The starting design is a nanobody directed at a bacterial XRE family transcriptional regulator.

Target sequence: MAVTYNRDQIRAALAITDPAVSSFLDLQTGNVVSITEGDQSPANQELSVLIMKSYGDRFRYIPGGNPAADDAAVSAWLENEGLT

Starting nanobody: QVQLVESGGGLVQAGGSLRLSCAASGLTSSINAMAWFRRAPGKEREFVAAIFWNNGTTYYADSVKGRFTISRDHAKNTVSLQMNSLRPEDTAVYYCAALVRRDLTADYLVLRPLYWGQGTRVTVSA

Modelled complex:
């Protein structure tokens, strides 16, 4: 069964300008997850470890920095990652 | 170009100790966390230990708690893994990983948040 990617979450991640936040598309769920530098919560630390372990196979980096990101930006990113 | 270079691997008898080091170079942004992973022949890569760079918080796999200590040197961008009370089951290639803060420059396609070293082999003889 194909996983449907959450385009609204991807668009929001593309628009993040906070340099402490790193966002990833989770290919197993189709949802975006984010980790924050300096967040000492167990949830953030455990997610950071999981992302490092499964990068490329499960998680794909969403670079951010485009506060004007729209649906076309989502499509461009998906195409660049080979996820279309 | 970000590079992670591991050192310190080798052959040691069970009960012995080794210290691994990993130096990061070529960084254009700050480190968020560094970690050690290992892969034994025929097995999946497994998490060993991580340290978060700004506050020094550490996280360990249950199999190494009390025996391994991860530490960092801010000035040298170096993470170390002190491995004590080594067992044959600790035999693996050990890989350093770095999670860096993203760089919000126009070169996003070139810079990634996660980097890996080439690995250093640890062999623990019975």
């Amino acid at each position: 069964m194909a996983v449907t990617y959450n385009r609204d979450q991807i668009r929001a991640a593309l628009a993040i300008t906070d340099p402490a936040v790193s966002s990833f598309l989770d290919l197993q769920t189709g949802n975006v997850v984010s980790i924050t530098e300096g967040d000492q919560s167990p949830a953030n630390q455990e997610l950071s470890v999981l992302i490092m372990k499964s990068y490329g196979d499960r998680f794909r980096y969403i670079p951010g920095g485009n506060p004007a990101a729209d649906d076309a930006a989502v499509s461009a990113w998906l195409e660049n990652e080979g996820l279309t | 170009q970000v590079q992670l270079v591991e050192s310190g691997g080798g052959l040691v008898q069970a009960g012995g100790s080794l210290r691994l080091s990993c130096a990061a170079s070529g960084l254009t942004s700050s480190i968020n966390a560094m970690a050690w992973f290992r892969r034994a022949p025929g097995k999946e890569r497994e998490f060993v230990a991580a340290i978060f760079w700004n506050n020094g918080t550490t996280y360990y796999a249950d199999s190494v708690k009390g025996r391994f200590t991860i530490s960092r040197d801010h000035a040298k961008n170096t993470v170390s893994l002190q491995m004590n009370s080594l067992r044959p089951e600790d035999t693996a290639v050990y890989y350093c990983a770095a999670l860096v803060r993203r760089d919000l420059t126009a070169d996003y396609l070139v810079l990634r948040p996660l980097y890996w070293g080439q690995g250093t082999r640890v062999t623990v003889s019975a």

Every structure and every change in binding described here is computed, and none has been checked by measurement. Residues are numbered sequentially along each chain, not by an antibody scheme.

The nanobody sits against a target helix, with Ala35, Phe37, Leu99 and Leu114 gathered around the target's Met52. Its CDR2 loop lies along the start of that helix. In CDR3, Pro113 rests on target Phe24 and Tyr61, and Arg101 forms a salt bridge with target Glu37. This is the first working design, and each step mutates the best binder so far.

## Step 1: Tyr108Ser

Q: Gain, loss or no change from Tyr108Ser?

A: No change is predicted. Tyr108 in CDR3 leans on target Pro63, whereas serine finds no lasting partner. Elsewhere, binder Ser30 gains a hydrogen bond to target Glu37 and binder Phe52 meets target Val49, which may offset the loss. Tyrosine stays.

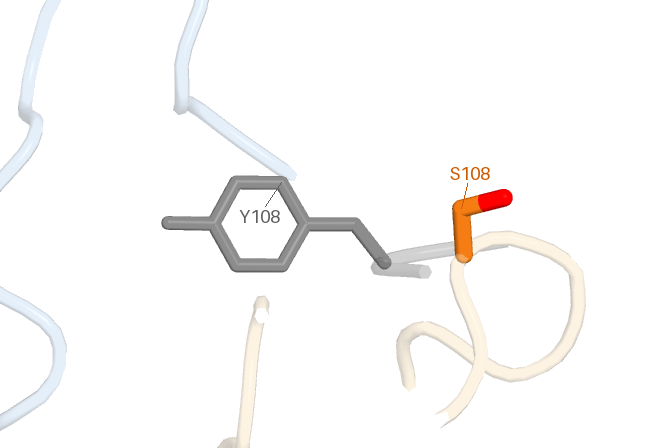
Tyr108Ser, with the old binder laid onto the new pose; old side chains are gray, new ones orange and target residues blue, though none is close enough to appear here. Throughout, dashed lines are the polar contacts of just the one model drawn; only those that persist from model to model count as bonds in the text.

## Step 2: Arg112Leu

Q: Does Arg112Leu make this binder stickier to the target?

A: No, it is predicted to be less sticky. Arg112 in CDR3 only grazes target Tyr55, yet with leucine the binder cannot be placed reliably. So light a contact does not explain the loss. Arginine stays.

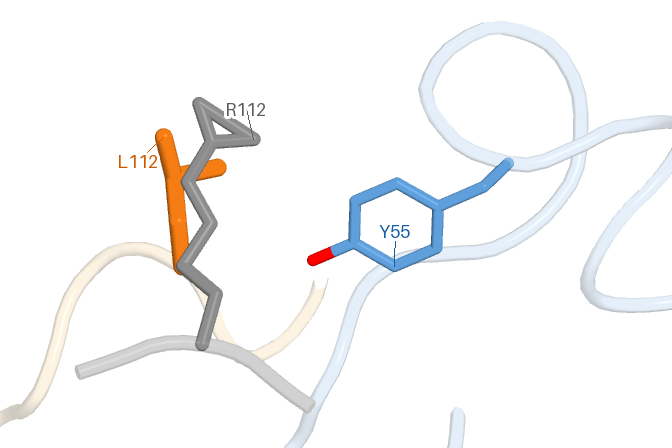
Arg112Leu beside target Tyr55.

## Step 3: Arg102His

Q: How would binding shift if the binder took on Arg102His?

A: It is not expected to shift. Arg102 in CDR3 hydrogen-bonds to the target backbone at Ile16 and Pro63 and lies against Pro63 and Gly64. The shorter histidine merely brushes target Tyr61. Binder Leu104 trades target Pro19 for Gly64 and Gly65, perhaps compensating. The mutation is not kept.

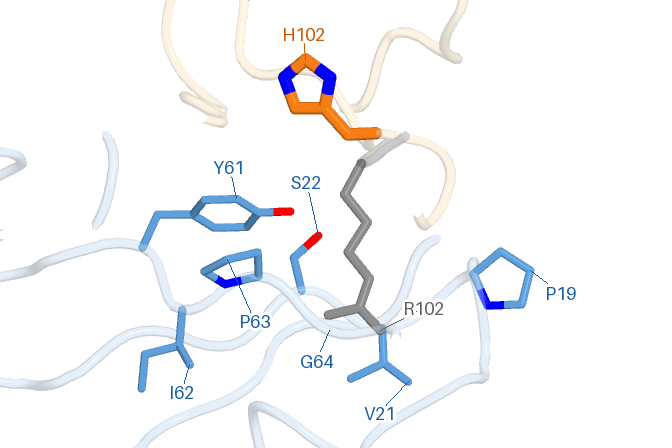
Arg102His among target Pro19, Tyr61, Pro63 and Gly64.

## Step 4: Ser30Tyr

Q: Should I expect Ser30Tyr to leave binding intact, or change it?

A: Expect it to stay intact. Ser30 in CDR1 just reaches target Glu37, and tyrosine makes no stable contact, so the added ring seems to go unused. The working design is unchanged.

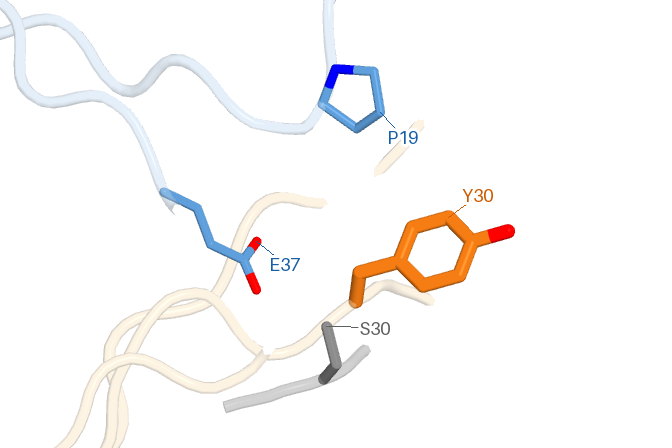
Ser30Tyr with target Pro19 and Glu37.

## Step 5: Leu111Arg

Q: What is your best estimate: does Leu111Arg strengthen, weaken or preserve binding?

A: It strengthens binding, by this prediction. Both side chains at this CDR3 position only skim target Tyr61. Binder Phe52 picks up target Val49, while binder Asn54 and Arg102 lose hydrogen bonds, so the contacts offer no clear explanation. A positive charge may simply suit this acidic target. Leu111Arg enters the working design.

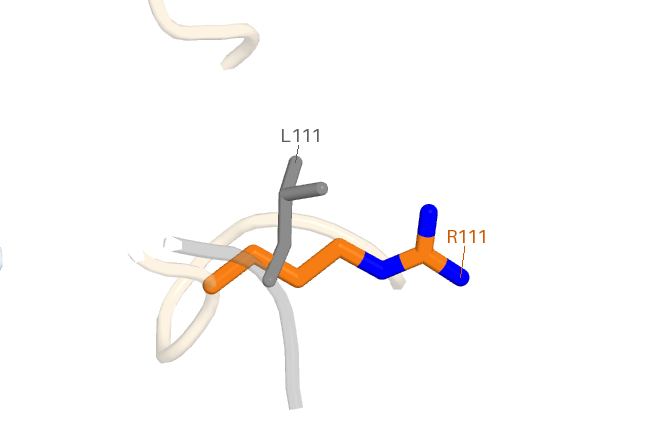
Leu111Arg, with no target residue near enough to draw.

## Step 6: Asn54Gln

Q: Gain, loss or no change from Asn54Gln?

A: No change, as computed. The longer amide in CDR2 swaps a faint contact with target Glu37 for equally faint ones with Gly38 and Gln40. Binder Tyr108 also settles against target Pro63, without evident benefit. The mutation is set aside.

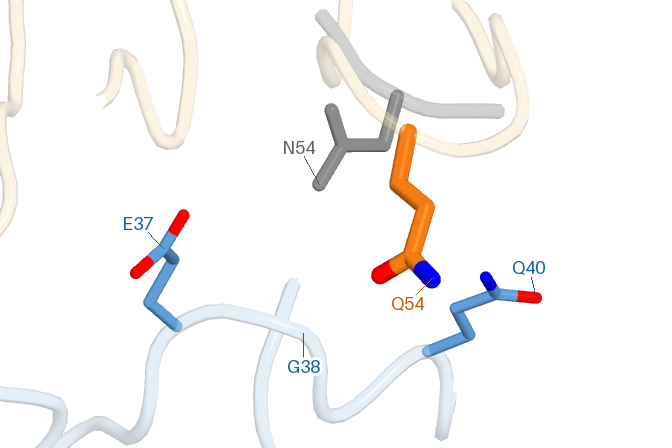
Asn54Gln near target Glu37, Gly38 and Gln40.

## Step 7: Ala35Tyr

Q: Does Ala35Tyr make the binder stickier?

A: No, less sticky in the prediction. Ala35, at the end of CDR1, sits directly against target Met52, and the tyrosine variant has no dependable binding position. A space that suits a methyl group probably cannot take an aromatic ring. Alanine stays.

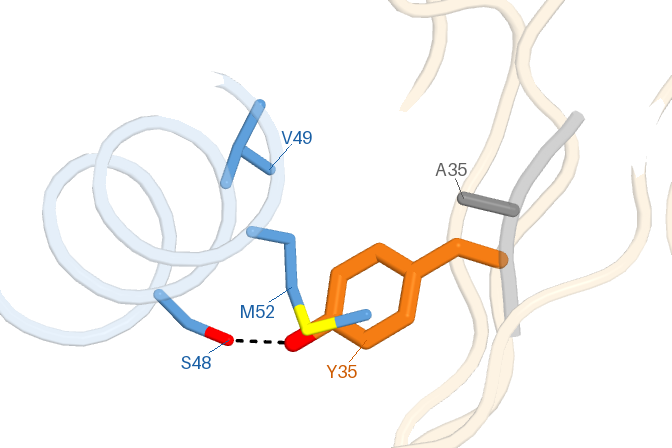
Ala35Tyr with target Ser48, Val49 and Met52.

## Step 8: Thr57Asp

Q: How would binding shift with Thr57Asp?

A: Predicted binding holds steady. Thr57 in CDR2 lightly touches target Gln45, and aspartate fits more closely against it. The cost of partly shielding a charge from water may cancel that gain. Threonine remains.

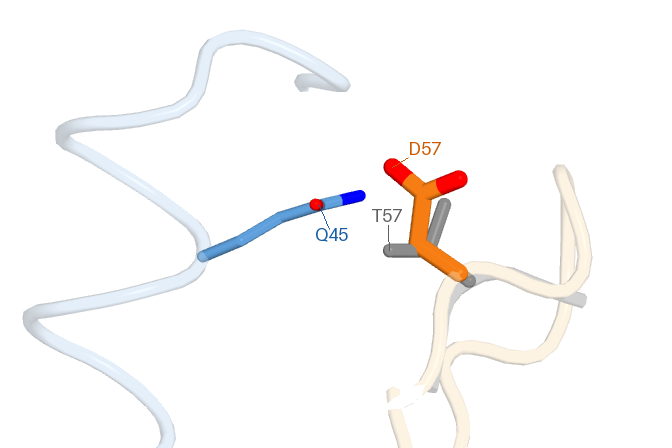
Thr57Asp beside target Gln45.

## Step 9: Pro113Gly

Q: Should I expect Pro113Gly to leave binding intact, or change it?

A: Expect a change for the worse. The proline ring nestles against target Phe24 and Tyr61, and with glycine no convincing complex emerges. Glycine removes that nonpolar surface and loosens the CDR3 backbone, and either effect could be responsible. Proline stays.

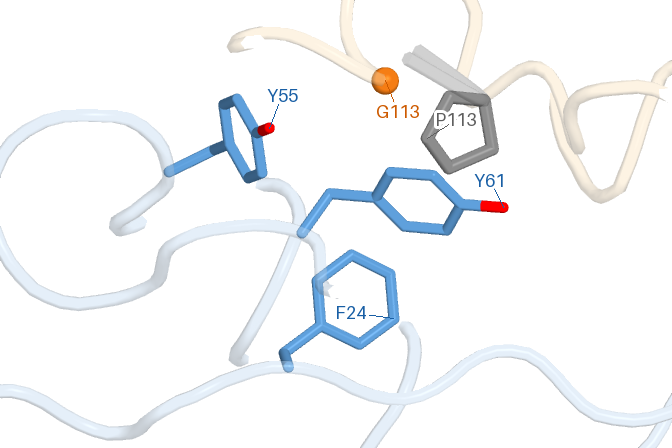
Pro113Gly with target Phe24, Tyr55 and Tyr61.

## Step 10: Asn32Tyr + Asn54Gln + Val110Arg

Q: By your best estimate, does Asn32Tyr + Asn54Gln + Val110Arg strengthen, weaken or preserve binding?

A: It strengthens binding, by the computed estimate. In CDR1, Tyr32 keeps asparagine's contact with target Glu37 and adds hydrogen bonds to target Asn44 and the Asp39 backbone. Position 54 goes from grazing Glu37 to hydrogen-bonding with target Gln40, which binder Asn55 now also does. In CDR3, Val110 skims target Pro63, while Arg110 has no steady partner.

Tyrosine's reach and hydroxyl plausibly suit this polar patch, but the credit cannot be divided, and Asn54Gln alone is neutral. All three mutations join the working design.

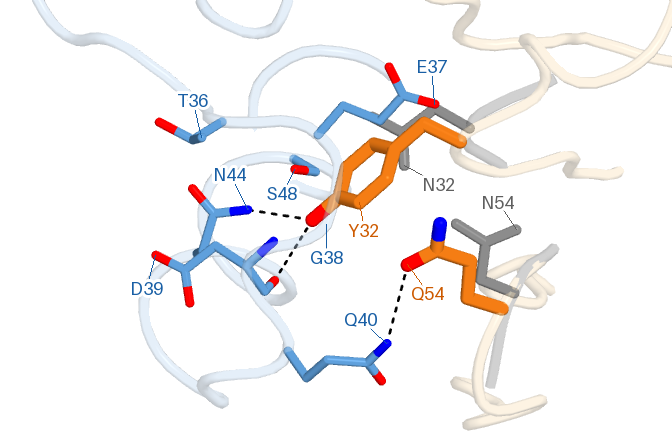
Asn32Tyr and Asn54Gln with target Glu37, Asp39, Gln40 and Asn44.

## Step 11: Ala33Leu + Arg102Tyr + Tyr108Glu

Q: Gain, loss or no change from Ala33Leu + Arg102Tyr + Tyr108Glu?

A: A predicted loss. Leu33 in CDR1 reaches target Ser48 and Met52, which alanine does not. However, Arg102 now hydrogen-bonds to the target backbone at Asp18, Pro19 and Val21, and tyrosine holds on to none of it. Position 108 exchanges packing against target Gly64 for glancing contacts with Tyr61 and Pro63. A looser CDR3 may outweigh the new packing, though no mutation is isolated. The set is dropped.

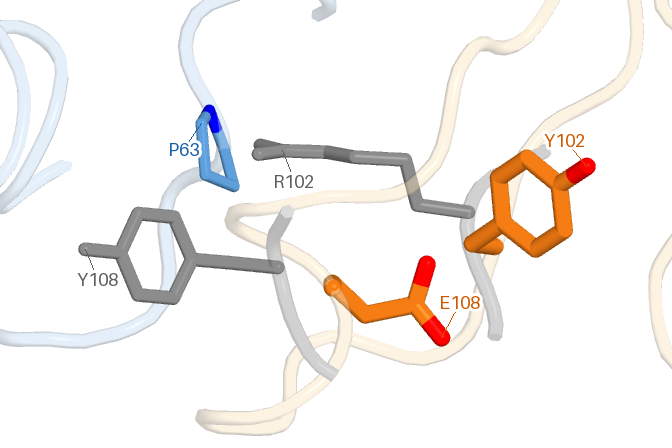
Arg102Tyr and Tyr108Glu near target Pro63, with the old binder laid onto the new pose.

## Step 12: Tyr59Asp

Q: Does Tyr59Asp make the binder stickier?

A: No, it is modelled as less sticky. Tyr59 in CDR2 lies across target Gln45, Glu46 and Val49 and hydrogen-bonds to Gln45. Aspartate keeps only a trace of contact with Val49. It likely covers too little of the helix, and its charge may be repelled by Glu46. Tyrosine stays.

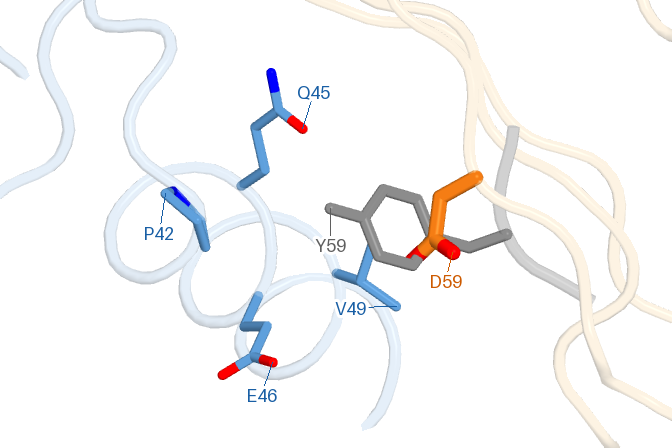
Tyr59Asp with target Gln45, Glu46 and Val49.

## Step 13: Ala35Lys + Asn55Phe + Tyr108His

Q: How would binding shift if the binder took on Ala35Lys + Asn55Phe + Tyr108His?

A: It is predicted to weaken sharply. Beforehand, Ala35 touches target Met52, Asn55 in CDR2 hydrogen-bonds to target Gln40 and Gln45, and Tyr108 rests on target Gly64. The variant yields no trustworthy arrangement. Crowding at position 35 would echo Ala35Tyr, but phenylalanine also cannot make asparagine's side-chain hydrogen bonds, so the cause stays open. None is kept.

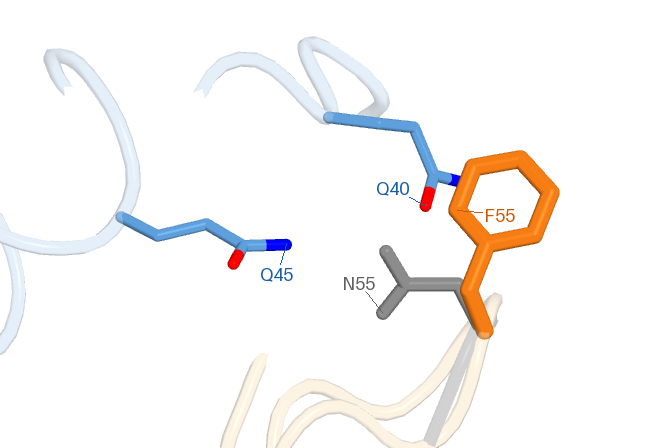
Asn55Phe near target Gln40 and Gln45, with the variant laid onto the earlier design's pose.

## Step 14: Tyr32Glu + Ala33Leu + Arg111Phe

Q: Should I expect Tyr32Glu + Ala33Leu + Arg111Phe to leave binding intact, or change it?

A: Expect it to change for the worse. Glu32 gives up target Glu37, Asp39 and Asn44 for a hydrogen bond to Ser22. Leu33 meets target Met52, and Phe111 packs against target Tyr61 in place of a backbone hydrogen bond. The whole binder shifts, and its Phe52 leaves the target helix. An acid may be unwelcome beside the target's acidic loop, but any of the three could contribute. The working design stands.

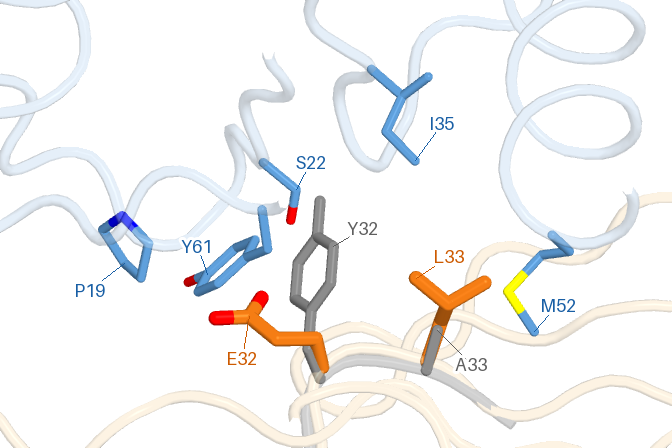
Tyr32Glu and Ala33Leu with target Ser22, Ile35 and Met52, the old binder laid onto the new pose.

## Step 15: Thr105Tyr + Arg110Ser + Pro113Val

Q: Would you estimate that Thr105Tyr + Arg110Ser + Pro113Val strengthens, weakens or preserves binding?

A: It weakens binding, by this prediction. CDR3 positions 105 and 110 have no stable target contact before or after. Val113 retains target Phe24 and Tyr61 but loses Ser22, and binder Asn55 lets go of target Gln40. Losing proline's rigidity or arginine's charge could matter, though this step cannot separate them. The set is discarded.

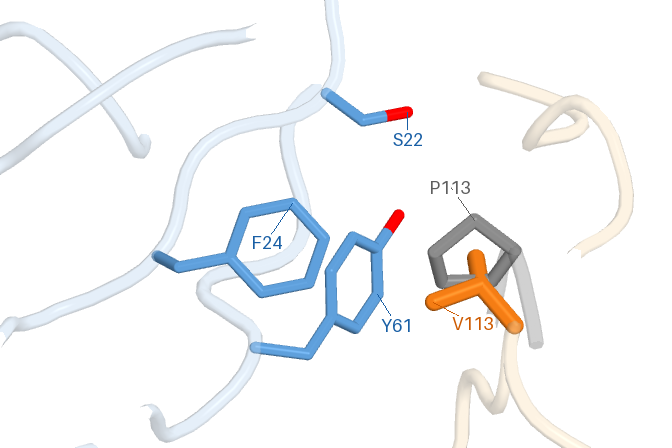
Pro113Val with target Ser22, Phe24 and Tyr61.

## Step 16: Leu114Val

Q: Gain, loss or no change from Leu114Val?

A: A large predicted gain. Valine at this CDR3 position touches target Met52 and Tyr55, just as leucine does. The differences lie elsewhere: binder Tyr32 adds packing against target Ile35 and Thr36 and a hydrogen bond to Ser48, although it loses its bond to Asp39 and binder Asn55 loses one to target Gln40. The shorter side chain may let the binder seat better, but similar rearrangements accompany losses in other steps, so contacts do not fully explain the gain. Leu114Val is carried forward.

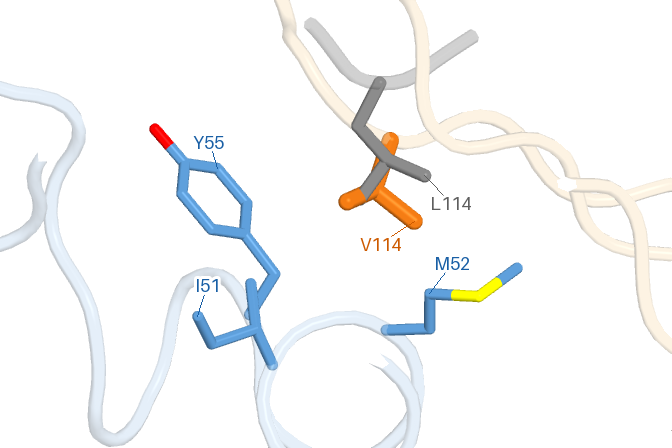
Leu114Val with target Ile51, Met52 and Tyr55.

## Step 17: Tyr32Gln

Q: Does Tyr32Gln make the binder stickier?

A: No, less sticky, as computed. Tyr32 spans target Ile35, Thr36, Glu37 and Ser48, hydrogen-bonding to Asn44, Ser48 and the Thr36 backbone. Glutamine keeps only the Glu37 contact, suggesting that a flexible amide cannot stand in for the ring and its hydroxyl. Tyrosine stays.

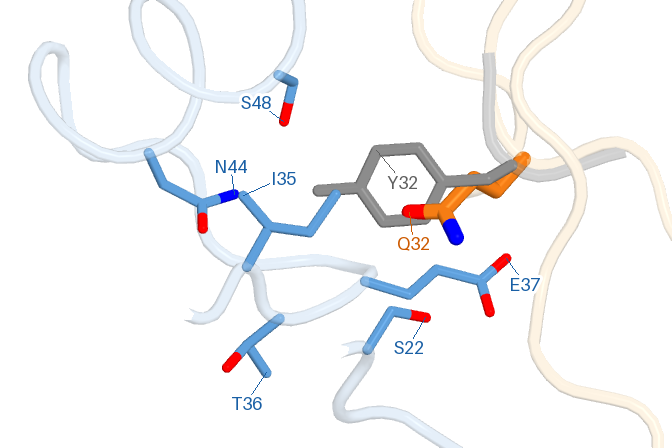
Tyr32Gln among target Ile35, Thr36, Glu37, Asn44 and Ser48.

## What the predictions favor

The best design comes from step 16 and carries Asn32Tyr + Asn54Gln + Val110Arg + Leu111Arg + Leu114Val. It is predicted to bind far better than the starting nanobody, with a confidently modelled interface.

Final sequence: QVQLVESGGGLVQAGGSLRLSCAASGLTSSIYAMAWFRRAPGKEREFVAAIFWQNGTTYYADSVKGRFTISRDHAKNTVSLQMNSLRPEDTAVYYCAALVRRDLTADYLRRRPVYWGQGTRVTVSA

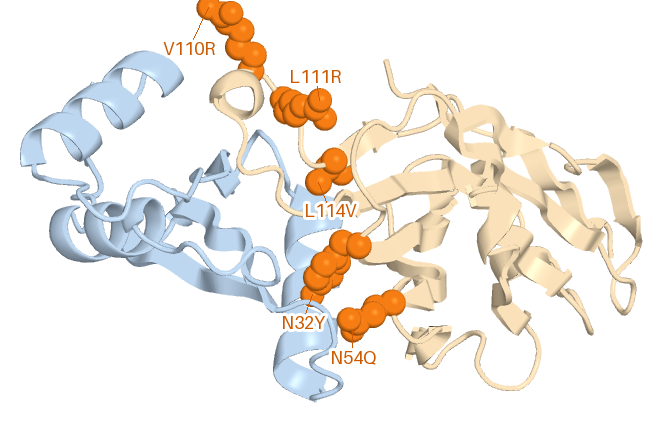
The final complex, with the target pale blue, the binder pale orange and side chains that differ from the start as orange spheres.

The predictions favor a snug, nonpolar surface around target Met52: a tiny Ala35 and a compact Val114, alongside Phe37 and Leu99. The binder's aromatic Phe47, Phe52 and Tyr59 cover more of that helix, and Pro113 suits the target's aromatic cluster of Phe24, Tyr55 and Tyr61.

At the target's polar loop around Glu37 and Gln40, they favor tyrosine at binder position 32, which both packs and hydrogen-bonds, accompanied by polar CDR2 residues and the Arg101 salt bridge. Arginine is preferred to leucine at 111 and 112, for reasons the contacts leave unclear. Positions 30, 54, 57, 102 and 108 each tolerate a single substitution in earlier working designs.

The changes to avoid, on these predictions, are bulk at binder position 35, aspartate at 59, glycine at 113 and loss of the ring at 32.